# Reading an antibody interface one mutation at a time

The target is a DUF6082 family protein from Streptomyces, possibly a single domain of it, and the binder is an antibody Fv with a heavy chain (HC) and a light chain (LC).

Target sequence: MSANPDLAKLWTPEDMDVEEYRQLLNANQLICTLSLRDRLGLVRDGQLPFFASVVMNSDVCRRYWARFGELRAQEAEGDERAEHFTDALNRAAHAHSHEPSDAA

Starting design: VH: EVQLVESGGGLVQPGGSLRLSCAASGFTSRNYFIHWVRQAPGKGLEWVASIYPDVGYTSYADSVKGRFTISADTSKNTAYLQMNSLRAEDTAVYYCARMKIKIIVSSISLGGFDYWGQGTLVTVSS VL: DIQMTQSPSSLSASVGDRVTITCRASQSISDYLAWYQQKPGKAPKLLIYSGSTLQSGVPSRFSGSRSGTDFTLTISSLQPEDFATYYCQQFDLLDMADTFGQGTKVEIK

Predicted starting complex, target first:
């Protein structure tokens, strides 16, 4: 399903319609890909806030992060690179929550 | 109506400075890059600098790095190009353009530069 | 550092001709490649983005395609308004850098 087996534990078909499930899997794939690129050193200093902002401009990615962001942060504990990644996404999510389009 | 309007071009001596403005209207900068692209007389297009105003992320061509600074004022929906230590080879028409970035399915999608300003001429000569 | 080599640098063609312009990347790149048309004294106009997606309002005689590191703009039947200079442009999302090809001038035969 995804490259992160801990996230598979949170996916229960009974809690979600099929289209939302597909959308959240797509968001998971994107975020895992960005996390991998970051681990491989393919994301330079200053770029992570930019990519995080792009991700959080997506409604689907915001819904993914609202549901699974805390789990990803817990899984990142003790891993400096993963903590840096999830912190950037958390900051972008908070900054986006003050935009008028979120209120609509 | 989407519009970009450049201003601030003119004649300047080598070593001098100019500040260009790119006033945007008809859209908000939230999901857009703003780019500066220049074209020397009779020559092709050359990218100069880019900004993603939402977080103030910037990038520069090697030919201008350290001399030019791109910035944005989101309250005025305007981007700026501060050009210092100007050289004769900086002589060009300077365009600003926008480029959309968004997520489609599980991928980052980039538009092209779908709207351009009319250009402003910068002439660097002694 | 990605270089975009555009060919030919110029060509002469007649109305109705099929015209092909190629842009070759110096190494493998993403599909973030666009094509522009520019007429003298005017800003460039977007034709194709993401390698093959036609911009809204652009005639369907324009198409883009990719084979490996070669990107191709095709004009299936050249019209009088298509005499212009054409540029490819690649955006490197990781380096946050743009690269334009050198341009192809399409002239009336």
């Amino acid at each position: 399903m995804s490259a992160n087996p801990d996230l598979a534990k949170l996916w229960t078909p009974e809690d979600m319609d099929v289209e939302e499930y597909r959308q959240l899997l797509n968001a998971n794939q994107l975020i895992c890909t960005l996390s991998l690129r970051d681990r491989l050193g393919l994301v330079r200093d200053g770029q992570l806030p930019f990519f995080a902002s792009v991700v959080m401009n997506s409604d689907v990615c915001r819904r993914y992060w609202a549901r699974f962001g805390e789990l990803r942060a817990q899984e990142a504990e003790g891993d400096e690179r993963a903590e840096h990644f999830t912190d950037a996404l958390n900051r972008a999510a908070h900054a986006h929550s003050h935009e008028p389009s979120d209120a609509a | 109506e989407v519009q970009l309007v450049e201003s601030g071009g003119g004649l300047v001596q080598p070593g001098g400075s100019l500040r260009l403005s790119c006033a945007a209207s008809g859209f908000t900068s939230r999901n857009y890059f703003i780019h500066w692209v220049r074209q020397a007389p009779g020559k092709g297009l050359e990218w100069v600098a880019s900004i993603y105003p939402d977080v103030g992320y910037t990038s520069y061509a090697d030919s201008v790095k350290g001399r030019f600074t791109i910035s944005a004022d989101t309250s005025k929906n305007t981007a700026y190009l501060q050009m210092n230590s100007l050289r004769a080879e900086d002589t060009a028409v300077y365009y600003c353009a926008r480029m959309k970035i968004k997520i489609i399915v599980s991928s980052i999608s980039l538009g092209g530069f779908d709207y351009w300003g009319q250009g402003t001429l910068v002439t660097v000569s002694s | 550092d990605i270089q975009m080599t555009q060919s030919p640098s110029s060509l002469s063609a007649s109305v109705g001709d099929r015209v092909t312009i190629t842009c070759r990347a110096s190494q493998s790149i993403s599909d973030y490649l666009a094509w522009y048309q520019q007429k003298p004294g005017k800003a460039p106009k977007l034709l194709i983005y993401s390698g093959s997606t036609l911009q809204s309002g652009v005639p369907s005689r324009f198409s883009g395609s990719r084979s490996g590191t070669d990107f191709t703009l095709t004009i299936s039947s050249l019209q009088p308004e298509d005499f212009a200079t054409y540029y490819c442009q690649q955006f490197d999302l990781l380096d946050m850098a743009d690269t334009f090809g050198q341009g192809t001038k399409v002239e009336i035969k």

Residues are numbered sequentially along each chain, not by an antibody scheme, and those without an HC or LC label belong to the target. Every structure and outcome here comes from a prediction model, and none from an assay.

The starting design sits against a largely helical surface. HC Phe33, Tyr52, Val55, Tyr57 and Ile101 gather around the target's Phe50, together with LC Leu93 and Met96. CDR-H3 reaches across Phe51, Val54 and Leu30 to Asn26 and Gln29. Hydrogen bonds run to Gln47, Ser53 and Asn57, while salt bridges join HC Arg30 to Glu99 and LC Asp95 to Arg44. This design is the first running best, against which each trial is compared until another replaces it.

## 1. Isoleucine in place of LC Leu93

By the model's reckoning, the variant with isoleucine in place of LC Leu93 is about as good a binder as the running best. In CDR-L3, leucine lies against Phe50 and Phe51, whereas isoleucine reaches only Phe51. Elsewhere, HC Lys100 gains a salt bridge to Asp102. Either nonpolar shape seems acceptable, and leucine stays.

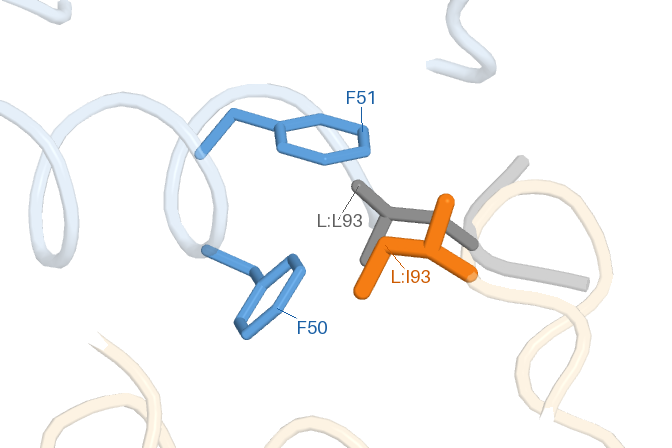
Isoleucine in place of LC Leu93 beside Phe50 and Phe51, with the old side chain gray, the new one orange and target residues blue. The close-ups each come from a single predicted structure, whose polar contacts are dashed; a bond that most other predictions lack is treated as absent in the text.

## 2. Valine in place of HC Tyr52

Valine in place of HC Tyr52 likely disfavors complex formation, and strongly. This CDR-H2 tyrosine rests on Phe50 and Val54 and hydrogen-bonds to Asn57. With valine, the model cannot place the binder reliably, so there are no new contacts to read. Valine is plausibly too short to cover the same surface.

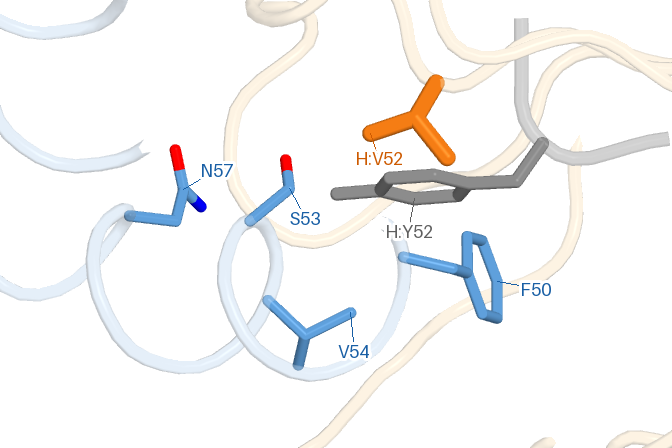
Valine in place of HC Tyr52, with Phe50, Ser53, Val54 and Asn57.

## 3. Serine in place of HC Tyr57

The way I read the prediction, serine in place of HC Tyr57 is a large loss for binding. The tyrosine, also in CDR-H2, lies over Gly46, Gln47 and Phe50 and hydrogen-bonds to Gln47. The serine variant yields no trustworthy arrangement of the complex. Serine keeps a hydroxyl but probably offers Phe50 too little nonpolar surface.

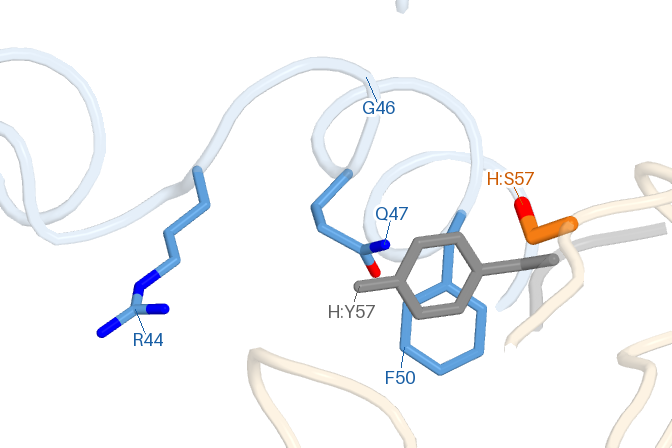
Serine in place of HC Tyr57, with Arg44, Gly46, Gln47 and Phe50.

## 4. Histidine in place of HC Tyr57

By the model's reckoning, histidine in place of HC Tyr57 makes a much weaker binder than the running best. Again the docking is too uncertain to show what replaces tyrosine's contacts. Histidine is aromatic but quite polar, which suggests that a ring alone does not satisfy the surface around Phe50.

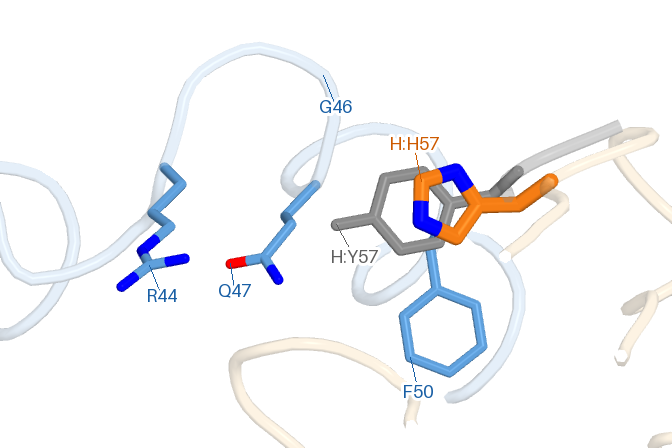
Histidine in place of HC Tyr57, with Arg44, Gly46, Gln47 and Phe50.

## 5. Tryptophan in place of HC Tyr57

Tryptophan in place of HC Tyr57 likely disfavors complex formation. It still meets Gln47 and Phe50, but gives up the Gly46 contact and the hydrogen bond. HC Tyr52 also leaves Val54, and LC Met96 leaves Phe50. The larger ring system may be pushing its neighbors out of position, and tyrosine stays.

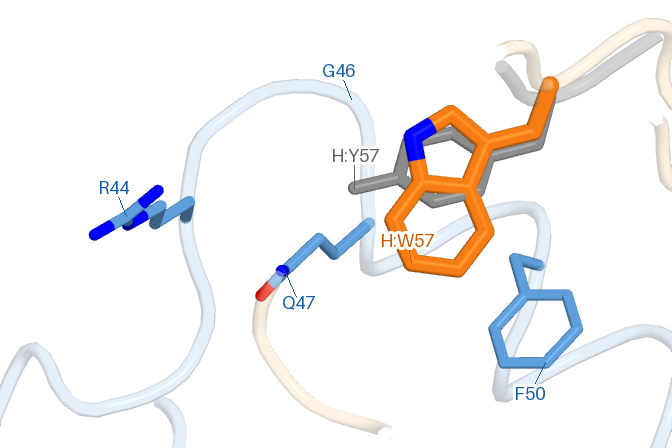
Tryptophan in place of HC Tyr57, with Arg44, Gly46, Gln47 and Phe50.

## 6. Valine in place of HC Ile101

As I see the modelled result, valine in place of HC Ile101 is a gain for binding. Isoleucine in CDR-H3 touches Phe50 and Val54; valine, one carbon smaller, keeps only Val54. HC Ile108 now reaches Val54 too, and HC Arg30 settles against Asn57 and hydrogen-bonds to the Pro100 backbone, although HC Ile103 loses Ser58. Trimming the side chain may let the surrounding loops seat better. HC Val101 is carried forward in the new running best.

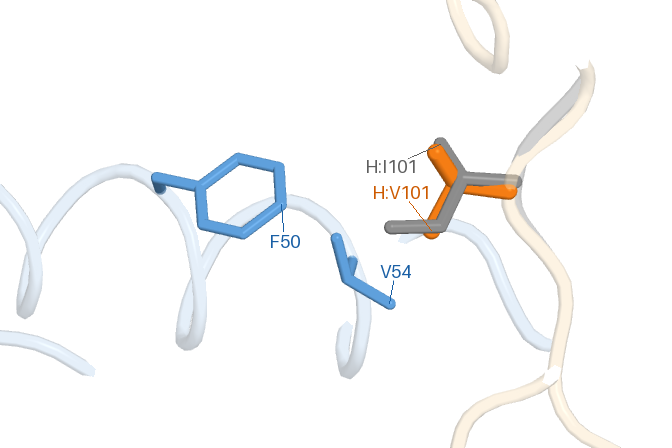
Valine in place of HC Ile101, with Phe50 and Val54.

## 7. Alanine in place of HC Tyr57

The model reckons that alanine in place of HC Tyr57 gives a far weaker binder than the running best. Where tyrosine covers Gly46, Gln47 and Phe50, alanine only grazes Phe50. HC Ile103 regains Ser58, but HC Arg30 loses its hold on Asn57, His96 and Pro100. A methyl group is nonpolar, yet apparently too small here.

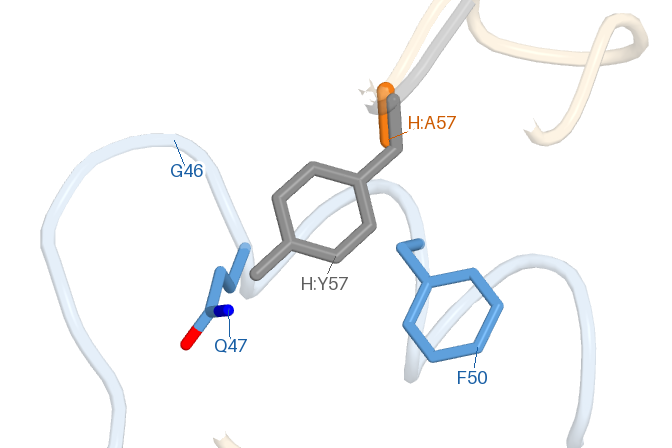
Alanine in place of HC Tyr57, with Gly46, Gln47 and Phe50.

## 8. Tyrosine in place of HC Asp54

Tyrosine in place of HC Asp54 is predicted to disfavor complex formation. The CDR-H2 aspartate hydrogen-bonds to Ser53, though it sits near the like charge of Glu99. Tyrosine removes that charge and leans on both residues, but the hydrogen bond goes. HC Val55 loses Pro49 and HC Ile108 loses Val54, while HC Ile103 regains Ser58. I infer that this polar spot prefers a compact hydrogen-bonding group to a bulky ring.

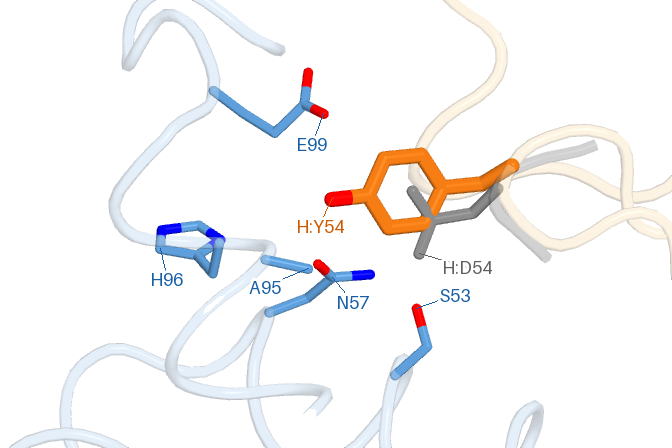
Tyrosine in place of HC Asp54, with Ser53, Asn57, Ala95, His96 and Glu99.

## 9. Leucine in place of HC Ile103

The way I read the model, leucine in place of HC Ile103 is a large loss for binding. Leucine keeps this CDR-H3 position's contacts with Leu30 and Val54 and even adds Val55. However, HC Val105 and Ser106 both come away from Asn26, and HC Arg30 loses its hydrogen bond to His96. Leucine branches farther from the backbone than isoleucine, which may shift the loop.

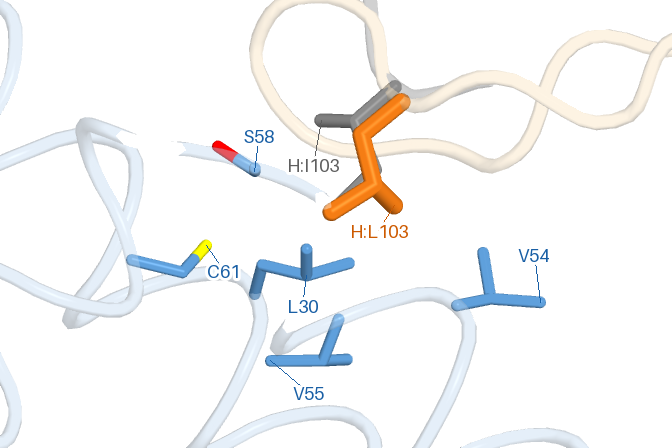
Leucine in place of HC Ile103, with Leu30, Val54, Val55, Ser58 and Cys61.

## 10. Glycine in place of HC Val105

By the model's reckoning, the variant with glycine in place of HC Val105 is a stronger binder than the running best. Valine rests against Asn26, which glycine hardly reaches, so the contacts do not explain the gain. Glycine may let CDR-H3 bend more comfortably, or spare a polar asparagine a greasy neighbor. HC Gly105 joins Val101 in the running best.

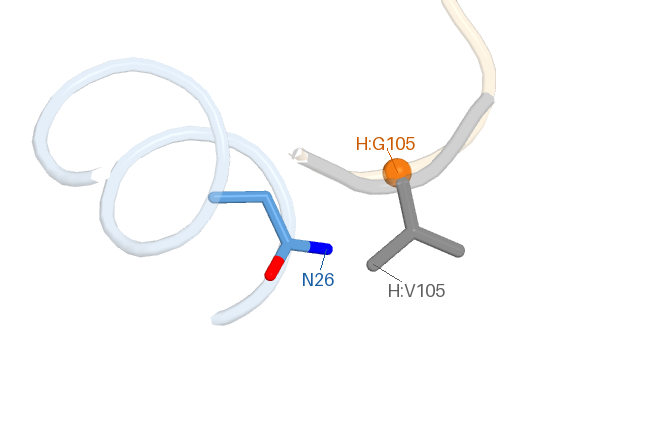
Glycine in place of HC Val105, with Asn26.

## 11. Aspartate in place of HC Arg30

Aspartate in place of HC Arg30 likely leaves complex formation about unaffected. The CDR-H1 arginine lies along Asn57, His96 and Glu99 and forms a salt bridge with the last. Aspartate makes no lasting contact with the target. Exposed salt bridges often contribute little because water competes for both charges, and that may apply here. Arginine stays.

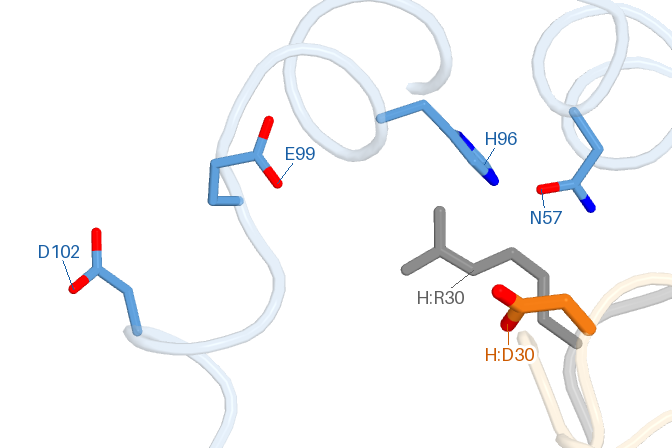
Aspartate in place of HC Arg30, with Asn57, His96, Glu99 and Asp102.

## 12. Glutamate in place of LC Asp95

To my eye, the prediction makes glutamate in place of LC Asp95 a non-event for binding. In the running best, this CDR-L3 aspartate meets Arg44 through a backbone hydrogen bond. The longer glutamate forms a salt bridge instead. One polar link to the target's loop seems about as useful as the other, so aspartate remains.

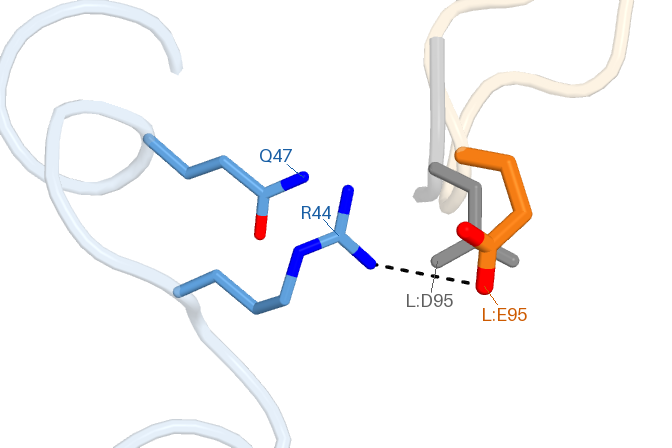
Glutamate in place of LC Asp95, with Arg44 and Gln47.

## 13. Leucine in place of HC Ile103, alongside HC Gly105

With HC Gly105 now present, the model reckons that leucine in place of HC Ile103 gives a weaker binder than the running best. Isoleucine here spans Leu30, Val54, Val55 and Ser58, and leucine misses Ser58. HC Asn31 loses its packing against Asn57, HC Tyr52 its hydrogen bond to it, and HC Ser106 its contact with Asn26. Losses in both backgrounds suggest that this site reads shape as well as hydrophobicity.

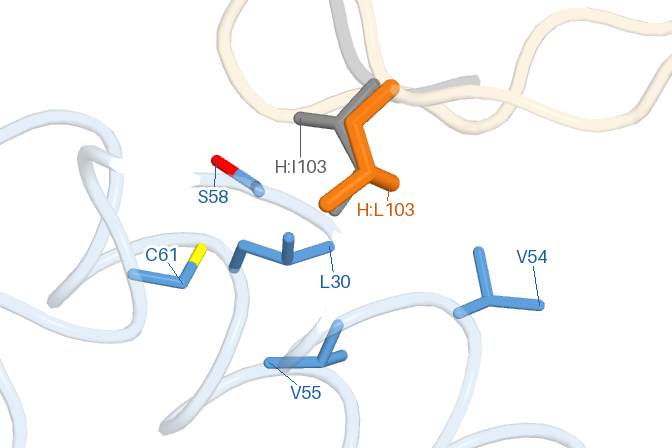
Leucine in place of HC Ile103, with Leu30, Val54, Val55, Ser58 and Cys61.

## 14. Phenylalanine in place of HC Tyr52

Phenylalanine in place of HC Tyr52 likely makes little difference to complex formation. The ring still covers Phe50 and Val54, but has no hydroxyl for Asn57. HC Arg30 hydrogen-bonds to Asn57 instead, abandoning Glu99. Set beside the valine result, this points to the ring as the essential part. Tyrosine is retained.

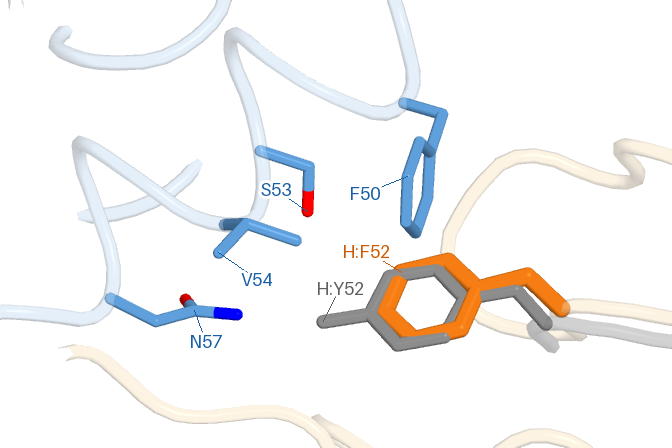
Phenylalanine in place of HC Tyr52, with Phe50, Ser53, Val54 and Asn57.

## 15. Arginine in place of LC Leu94

As I read the computed outcome, arginine in place of LC Leu94 is neither gain nor loss for binding. Both residues make a backbone hydrogen bond from CDR-L3 to Gln47, though HC Ile108 slips off Val54 in the variant. A link through the backbone would explain why such different side chains serve equally. Leucine stays.

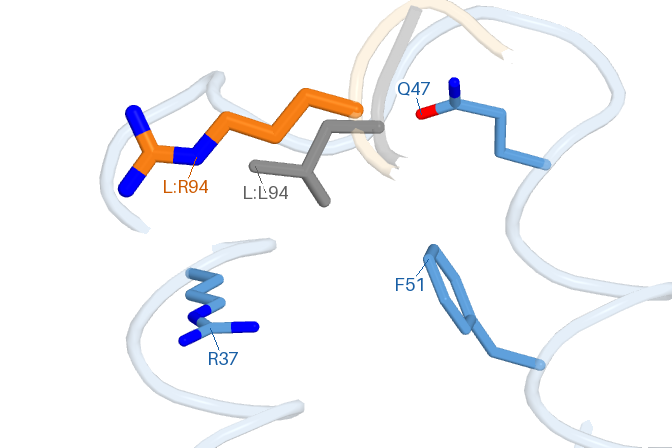
Arginine in place of LC Leu94, with Arg37, Gln47 and Phe51.

## 16. Glutamine in place of HC Arg30

By the model's reckoning, glutamine in place of HC Arg30 gives about as good a binder as the running best. Arginine's packing and salt bridge give way to faint brushes with Asn57, Glu99 and Ser101, while HC Asp54 switches its hydrogen bond from Ser53 to Asn57. Positive, negative and neutral residues all fare alike, so charge here seems dispensable. The running best is unchanged.

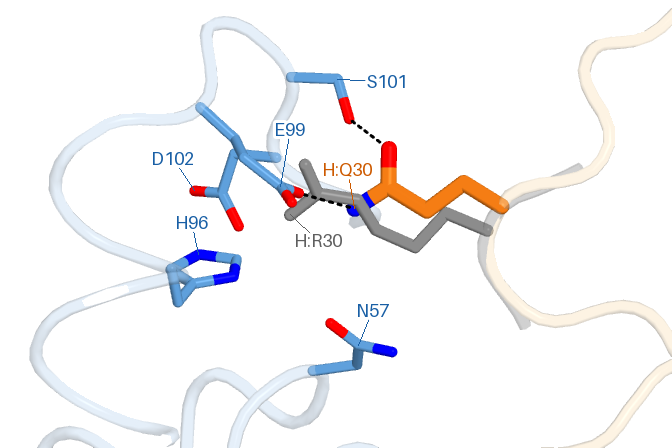
Glutamine in place of HC Arg30, with Asn57, His96, Glu99, Ser101 and Asp102.

## 17. Valine in place of HC Tyr57

Valine in place of HC Tyr57 likely leaves complex formation much as it is. It gives up Gly46 and Gln47 but keeps real contact with Phe50, which alanine does not. LC Leu94 picks up Leu42, and HC Tyr52 loses its hydrogen bond to Asn57. Moderate nonpolar bulk may be enough, although the earlier substitutions here are made in designs lacking HC Gly105. Tyrosine stays.

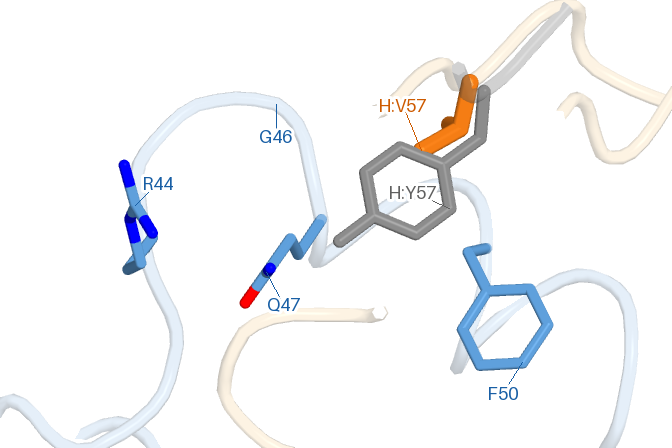
Valine in place of HC Tyr57, with Arg44, Gly46, Gln47 and Phe50.

## 18. Phenylalanine in place of HC Tyr57

The way I see the prediction, phenylalanine in place of HC Tyr57 is a non-event for binding. It covers Gly46, Gln47 and Phe50 as tyrosine does, lacking only the hydrogen bond to Gln47. That bond therefore appears optional, and the running best keeps tyrosine.

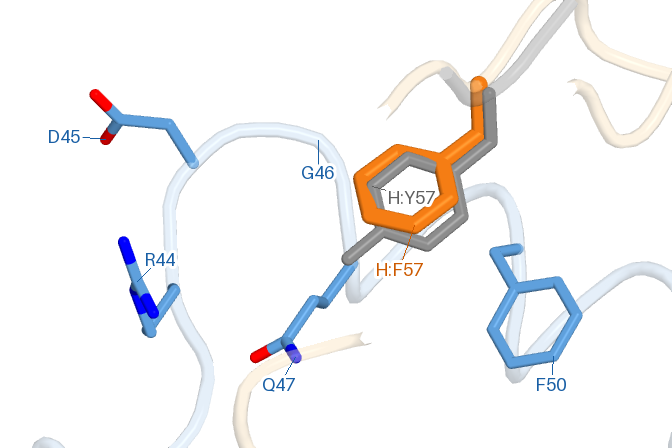
Phenylalanine in place of HC Tyr57, with Arg44, Asp45, Gly46, Gln47 and Phe50.

## What this target wants from a binder

The best design overall carries valine in place of HC Ile101 and glycine in place of HC Val105. It is predicted to bind better than the starting design, with moderate confidence in the modelled interface.

Final design: VH: EVQLVESGGGLVQPGGSLRLSCAASGFTSRNYFIHWVRQAPGKGLEWVASIYPDVGYTSYADSVKGRFTISADTSKNTAYLQMNSLRAEDTAVYYCARMKVKIIGSSISLGGFDYWGQGTLVTVSS VL: DIQMTQSPSSLSASVGDRVTITCRASQSISDYLAWYQQKPGKAPKLLIYSGSTLQSGVPSRFSGSRSGTDFTLTISSLQPEDFATYYCQQFDLLDMADTFGQGTKVEIK

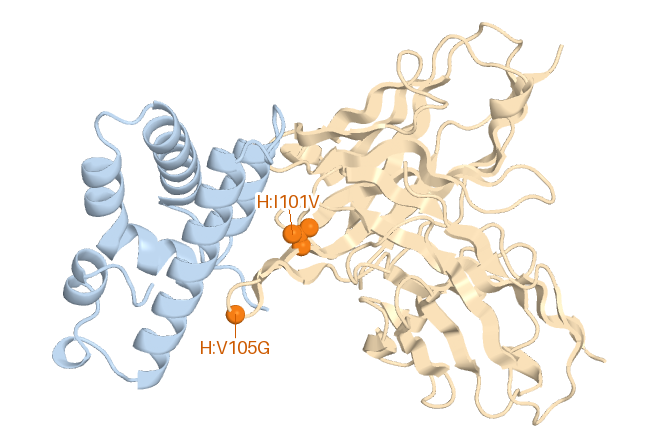
The whole final complex, with the target pale blue, the binder pale orange and the side chains that differ from the start as orange spheres.

The predictions favor well-fitted nonpolar cover over the helical patch of Phe50, Phe51, Val54 and Leu30, with HC positions 52, 57 and 103 appearing to carry the interface. Position 52 does best with an aromatic ring, either tyrosine or phenylalanine. Position 57 favors moderate hydrophobic bulk against Phe50, from tyrosine, phenylalanine or, at least in the final background, valine. Position 103 prefers isoleucine. Elsewhere in CDR-H3, smaller residues are favored: valine at 101 and glycine at 105.

Around the edge, the predictions prefer aspartate at HC position 54 but are indifferent to the substitutions tried at HC 30 and LC 93, 94 and 95, where making or breaking a salt bridge changes little. They argue against valine at HC 52, tyrosine at HC 54, leucine at HC 103, and anything tiny, markedly polar or oversized at HC 57.